A binder for this site on an extradiol dioxygenase faces a mixed chemical problem. Small and nonpolar side chains form a patch on the target's helices, with acidic and basic groups close by. Covering the patch releases water, but any charge covered along with it needs a partner.

Target sequence: MSDNHNENKATAIGINHIALEVDDIAEALAFYGAFLRFEVTHQDDDAAFVYLGDQFINFSRGRTQAPDARRHFGIAVDNKELVRHILERIGIELAESRFLNFLDPWGNRVEITTYTNIQFSKAESVLNGMGMGHLTKSDQALKELRDRGLAPEQTR

Starting minibinder: NWEDLSPDEKDTIRNILMYLVNKGNRIGKEKGLTVEQSVADMRPRIKKALADSGLSEADKERLLAKYLAKLRAKVEARLAAQ

Predicted starting complex, target first:
């Protein structure tokens, strides 16, 4: 029996993936691979699937749009300041801001957040499978999750 | 030094260097640079990226030469296709 069951419409469970348009698949993997560790499950000249645990990015060859203005997506990472350092080292233009937001070489706007400090939470089994079982949430993030009834339960 | 790096550490360095090679080719296309101009433009940037690596001077010199050769090849291929 589901507490959130509704026969009139589906329940959205989450965002499974995002698709990004790039000019060259190998170049995209080199760019993102300079500051992110991820699993590539498919790659050819036209596409790549890049897994962030149980979610993924689909890179498709062929940019059809102008550079993003305000539209963006966020990637949660274990170490946001390391990402910032690498982006500066390779010459990506960054605003002087606590927000880490940039355009990739193909005009996709990306924001980087720190897993510890946000309400986003991954299942323990997924974190363990990623080798990130040590990754924890700040007290404030846990409080915010608890206030919404979404905090993980400790069972051992 | 290079031999002592983990696979992850090597992969990170390769990705940074390939990003710079790809950037150099893109800059050369945008500015209409020759092969020699493209290589000269990117040499100091690739050197700087290697200086931050902690590798031996011999490994840095080897990698610099290798990735400048990759840039040259990429620019030559692009110009030949025009």
């Amino acid at each position: 029996m589901s507490d959130n069951h509704n026969e009139n419409k589906a329940t959205a469970i989450g965002i499974n993936h995002i698709a990004l348009e790039v000019d060259d698949i190998a170049e995209a993997l080199a760019f993102y691979g300079a500051f992110l560790r991820f699993e590539v499950t498919h790659q050819d000249d036209d596409a790549a699937f890049v897994y962030l645990g149980d979610q993924f990015i689909n890179f498709s060859r062929g940019r059809t749009q102008a550079p993003d203005a305000r539209r963006h997506f966020g990637i949660a990472v274990d170490n946001k300041e390391l990402v910032r350092h690498i982006l500066e080292r390779i010459g990506i233009e960054l605003a002087e801001s606590r927000f880490l937001n940039f355009l990739d070489p193909w005009g996709n706007r990306v924001e980087i957040t720190t897993y510890t400090n946000i309400q986003f939470s991954k299942a323990e089994s997924v974190l363990n499978g990623m080798g990130m079982g040590h990754l924890t949430k700040s007290d404030q993030a846990l409080k915010e999750l608890r206030d919404r009834g979404l905090a993980p339960e400790q069972t051992r | 030094n290079w031999e002592d790096l983990s696979p992850d550490e090597k992969d990170t360095i390769r990705n940074i260097l390939m990003y710079l090679v790809n950037k150099g080719n893109r800059i050369g296309k945008e500015k209409g640079l020759t092969v020699e101009q493209s290589v000269a433009d990117m040499r100091p940037r690739i050197k700087k990226a290697l200086a931050d690596s902690g590798l031996s001077e011999a490994d840095k010199e080897r990698l610099l030469a290798k990735y400048l050769a990759k840039l040259r090849a990429k620019v030559e291929a692009r110009l030949a296709a025009q």

Every structure and outcome here reflects how a prediction model sees the interface, and none comes from an experiment.

Initially, the binder's first helix lays N15, I16 and Y19 across target A30, F31, G33, A34 and I90. On either side, binder D8 pairs with target R37 and binder R26 with target E27. Binder A49, in the second helix, and D52, in a loop, meet target R89. All replacements are in the binder, and each candidate is made from and compared with the best design so far.

## Candidate 1: positions 26 and 74

Replacing R with A at position 26 and K with F at position 74 makes the modelled interaction much weaker. Binder R26 forms a salt bridge with target E27, which K74, in the third helix, only grazes. Alanine cannot pair with a carboxylate, a plausible cause, but the new complex is too uncertain to inspect.

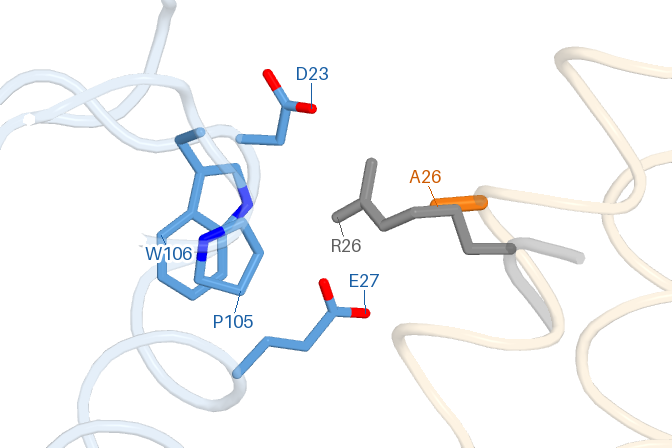
R to A at position 26 near target D23, E27, P105 and W106, with the old side chain gray, the new one orange and target residues blue. Throughout, dashed lines are the polar contacts of just the one model drawn; the text counts only contacts that most of the models share.

## Candidate 2: positions 22 and 26

N to K at position 22, with R to A at position 26, is strongly disfavored by the calculation. Both original residues contact target E27. Lysine offers a positive charge one helical turn from the lost arginine, yet no reliable binding arrangement emerges.

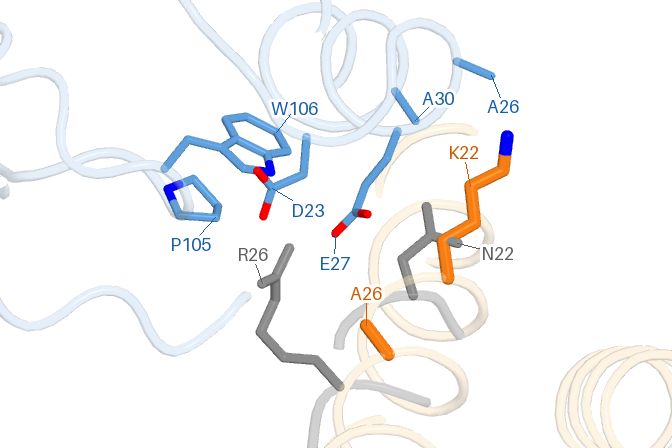
N to K at position 22 and R to A at position 26, near target A26, E27 and A30.

## Candidate 3: positions 22 and 52

N to P at position 22 and D to H at position 52 are expected to hurt badly. The originals rest against target E27 and R89, respectively. Proline may disrupt the first helix, and histidine removes a negative charge beside an arginine. The binder's placement becomes uncertain, and either could be responsible.

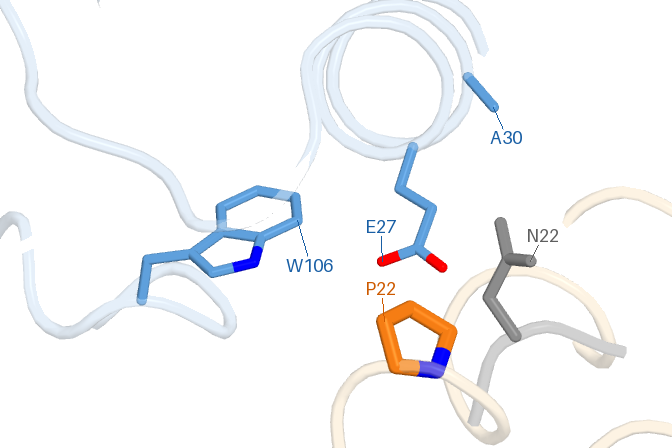
N to P at position 22, near target E27, A30 and W106.

## Candidate 4: positions 12 and 23

With T to I at position 12 and K to R at position 23, the modelled interaction gets weaker. Both first-helix sites previously only brushed the target. Now I12 leans on target R89 and R23 pairs with target E93, but the binder shifts. Despite some added packing, D8 loses target R37, and N15 its hydrogen bond to the target G33 backbone. The new contacts apparently cannot repay those losses.

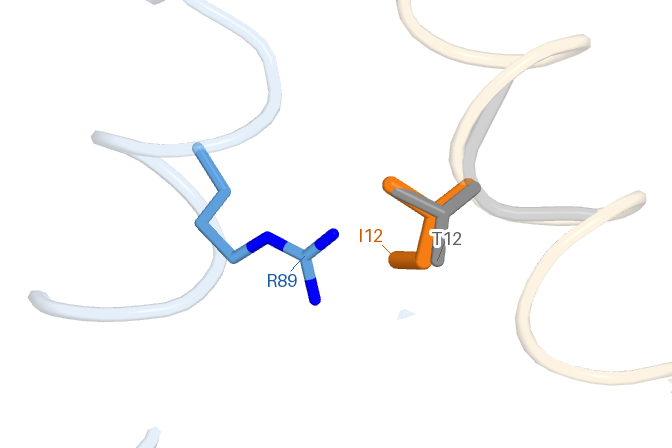
T to I at position 12 near target R89, with the old binder laid onto the new pose.

## Candidate 5: positions 15 and 26

The calculation heavily disfavors N to Y at position 15 together with R to K at position 26. Binder N15 fits against target A30, G33 and A34 and hydrogen-bonds to the G33 backbone. Tyrosine cannot copy that amide's geometry, while lysine keeps arginine's charge without its broad guanidinium group. No dependable structure shows which matters.

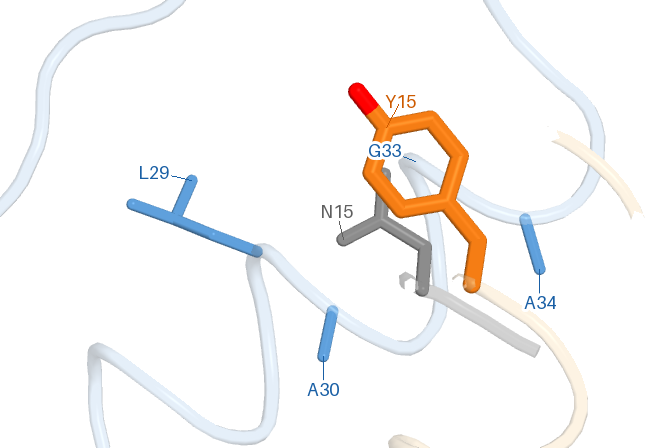
N to Y at position 15, near target L29, A30, G33 and A34.

## Candidate 6: positions 8 and 19

D to A at position 8, plus Y to F at position 19, leaves the modelled interaction far weaker. Alanine cannot maintain the salt bridge to target R37. Phenylalanine keeps the ring that lay against target F31 and I90 but lacks the hydroxyl. The lost charge is the more obvious suspect, though the binder cannot be placed reliably.

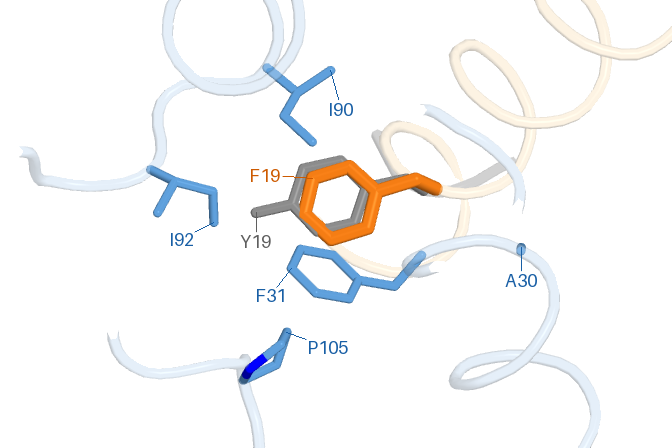
Y to F at position 19, near target A30, F31, I90, I92 and P105.

## Candidate 7: positions 15 and 26

N to M at position 15 and R to Q at position 26 are expected to hurt greatly. Methionine cannot donate a side-chain hydrogen bond to target G33, and neutral glutamine cannot form a salt bridge with target E27. With both polar attachments altered, the complex is unresolved.

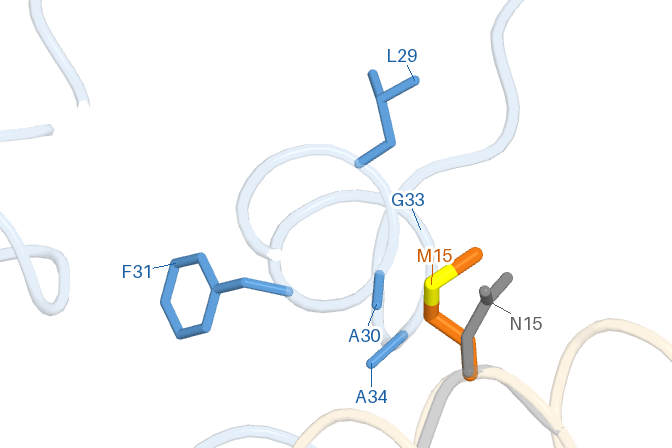
N to M at position 15 near target A30, G33 and A34, with the variant laid onto the earlier pose.

## Candidate 8: positions 18 and 49

M to I at position 18, combined with A to R at position 49, is disfavored by the calculation. Position 18 goes from skimming target A30 to packing against E27. Position 49 trades its backbone hydrogen bond with target R89 for a bond to the target I90 backbone. Binder Y19 and N22 gain contacts, but the binder moves, again breaking its links to target R37 and G33, which may explain the decline.

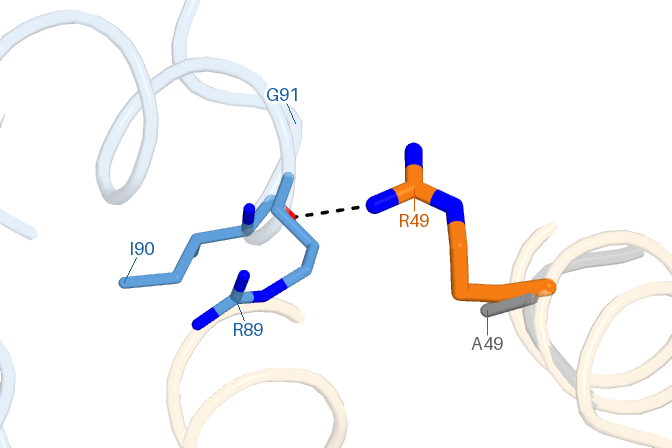
A to R at position 49 near target R89, I90 and G91, with the old binder laid onto the new pose.

## Candidate 9: positions 9 and 45

After E to Q at position 9 and R to Q at position 45, the modelled interaction gets stronger. These sites, in the first and second helices, have no lasting target contact before or after, so contacts do not explain the gain. Both glutamines are carried forward.

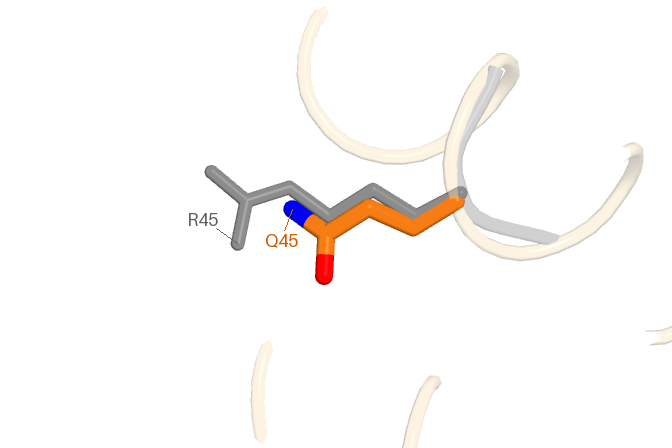
R to Q at position 45, with no target residue close enough to draw.

## Candidate 10: positions 22 and 42

N to F at position 22 and M to F at position 42 are expected to help. Where N22 touched only target E27, F22 covers target A26, E27 and A30, and binder Y19 gains packing against target E27, A30 and P105. A flat ring plausibly suits the surface left open by small alanines. Position 42, in the second helix, still has no steady target contact but could contribute indirectly. Both replacements are kept.

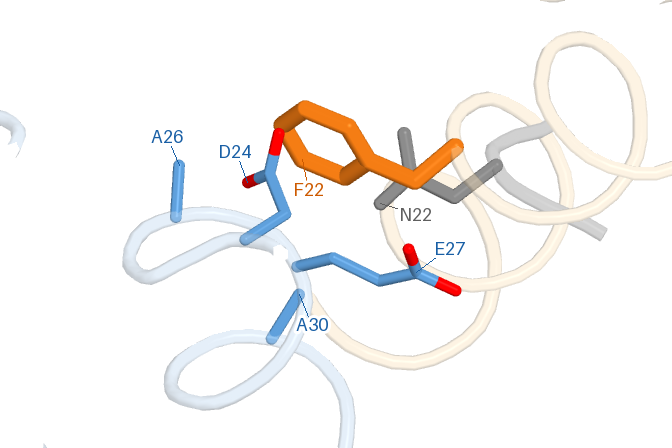
N to F at position 22, near target D24, A26, E27 and A30.

## Candidate 11: positions 16 and 52

I to K at position 16 with D to T at position 52 sharply weakens the modelled interaction. Binder I16 nestles among target A34, I86, R89 and I90, where lysine would probably bury a charge beside another positive group. Threonine also removes the carboxylate near target R89. The resulting structure is too doubtful to check either idea.

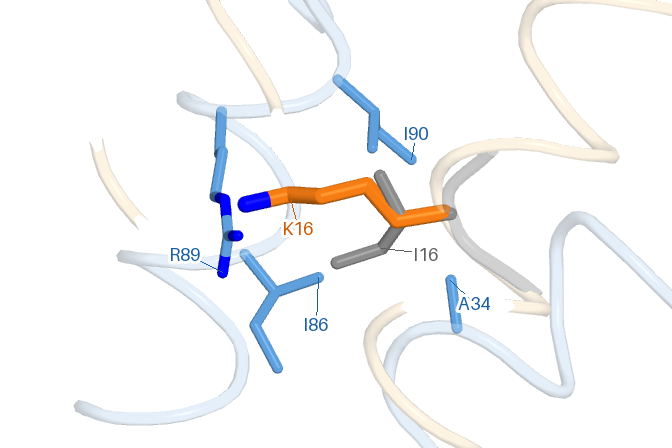
I to K at position 16 near target A34, I86, R89 and I90, with the variant laid onto the earlier pose.

## Candidate 12: positions 26 and 49

R to K at position 26 and A to M at position 49 are strongly disfavored by the calculation. Lysine may not reproduce arginine's pairing with target E27, and methionine may crowd the place where the binder backbone bonds to target R89. No trustworthy arrangement emerges to separate these possibilities.

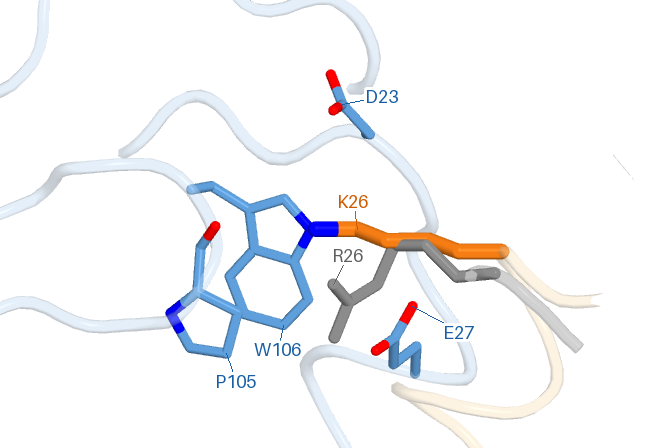
R to K at position 26 near target D23, E27, P105 and W106, with the variant laid onto the earlier pose.

## Candidate 13: positions 22 and 26

The modelled interaction becomes much weaker with F to Y at position 22 and R to F at position 26. One adds a hydroxyl to the ring covering target A26, E27 and A30, and the other removes E27's charged partner. The latter seems the greater disturbance, though the binder's position is uncertain.

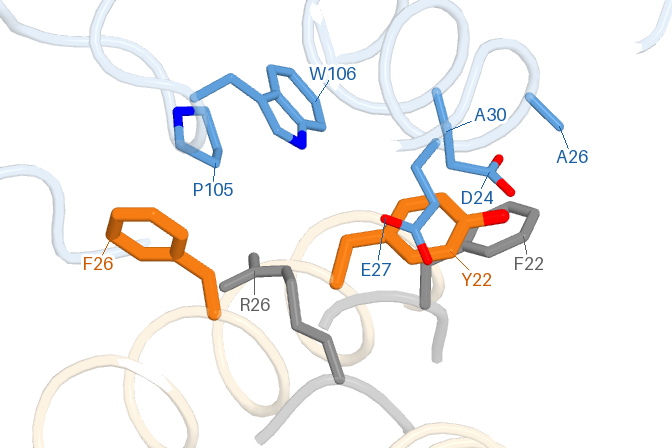
F to Y at position 22 and R to F at position 26, near target A26, E27 and A30.

## Candidate 14: positions 24 and 48

The calculation favors G to A at position 24 together with K to L at position 48. Neither site had a steady target contact, and only L48 now lightly touches the target, at E88 and R89. Binder D52 gains a salt bridge with target R89, and R26 adds packing against target E27. Alanine may steady the first helix, while removing lysine from the second may ease repulsion near R89. Both are carried forward.

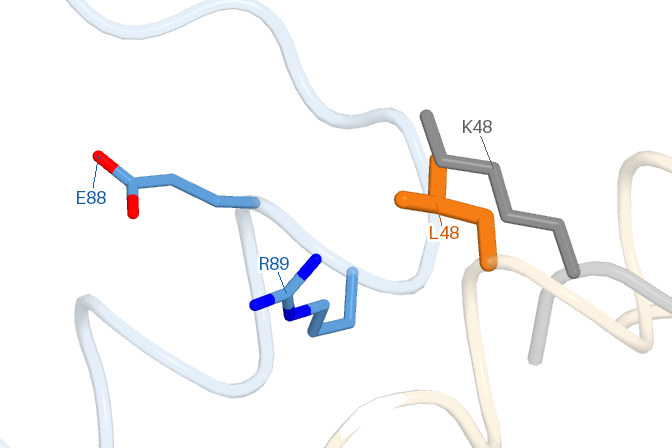
K to L at position 48, near target E88 and R89.

## Candidate 15: positions 8 and 26

D to N at position 8 and R to Y at position 26 are expected to hurt severely. The binder loses the charges that pair with target R37 and E27, and no credible complex is found. Neutral hydrogen-bonding groups appear unable to replace both salt bridges at once.

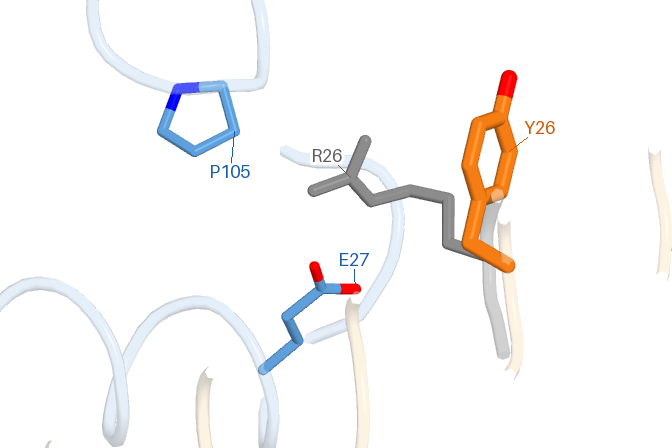
R to Y at position 26, near target E27 and P105.

## Candidate 16: positions 15 and 48

With N to F at position 15 and L to D at position 48, the modelled interaction gets far weaker. F15 still lies against target A30, G33 and A34 but lacks the hydrogen bond to G33. D48 makes no steady target contact, and binder D52 loses its salt bridge with target R89. Retained packing apparently cannot compensate for the missing polar bonds.

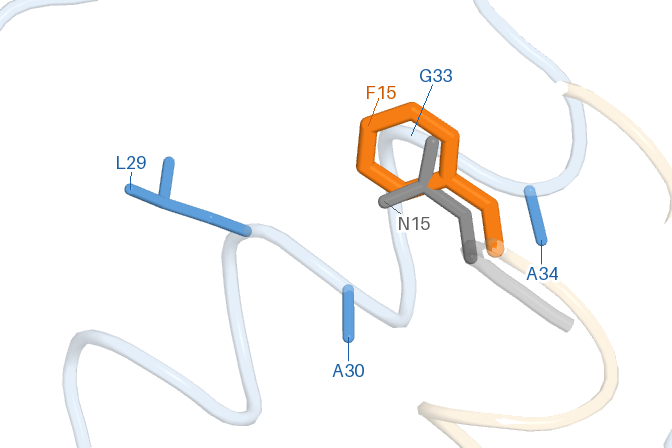
N to F at position 15, near target L29, A30, G33 and A34.

## What the target wants

The best design overall is candidate 14, which carries Q9, F22, A24, F42, Q45 and L48. Its predicted interface is confident, and its computed interaction is far better than the starting design's.

Final minibinder: NWEDLSPDQKDTIRNILMYLVFKANRIGKEKGLTVEQSVADFRPQIKLALADSGLSEADKERLLAKYLAKLRAKVEARLAAQ

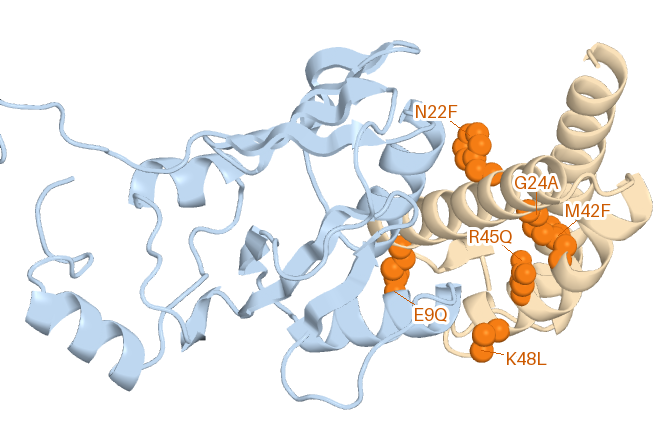
The final complex, with the target pale blue, the binder pale orange and side chains that differ from the start as orange spheres.

The predictions favor a first helix with nonpolar packing between complementary charges. Aliphatic I16 covers target A34, I86 and I90. Aromatic Y19 spans target E27, A30, F31, I90 and P105, and aromatic F22 extends the cover to target A26. The small amide of binder N15 supplies a hydrogen bond to the target G33 backbone.

Around this center, the predictions favor acidic D8 facing target R37, basic R26 facing target E27, and acidic D52 pairing with target R89 while hydrogen-bonding to H85. They argue against removing those charges, replacing N15 with a hydrophobic group, putting charge at position 16 or proline at position 22, and gaining peripheral contacts that displace the binder. Because every replacement comes with a partner, these single-position preferences remain inferences.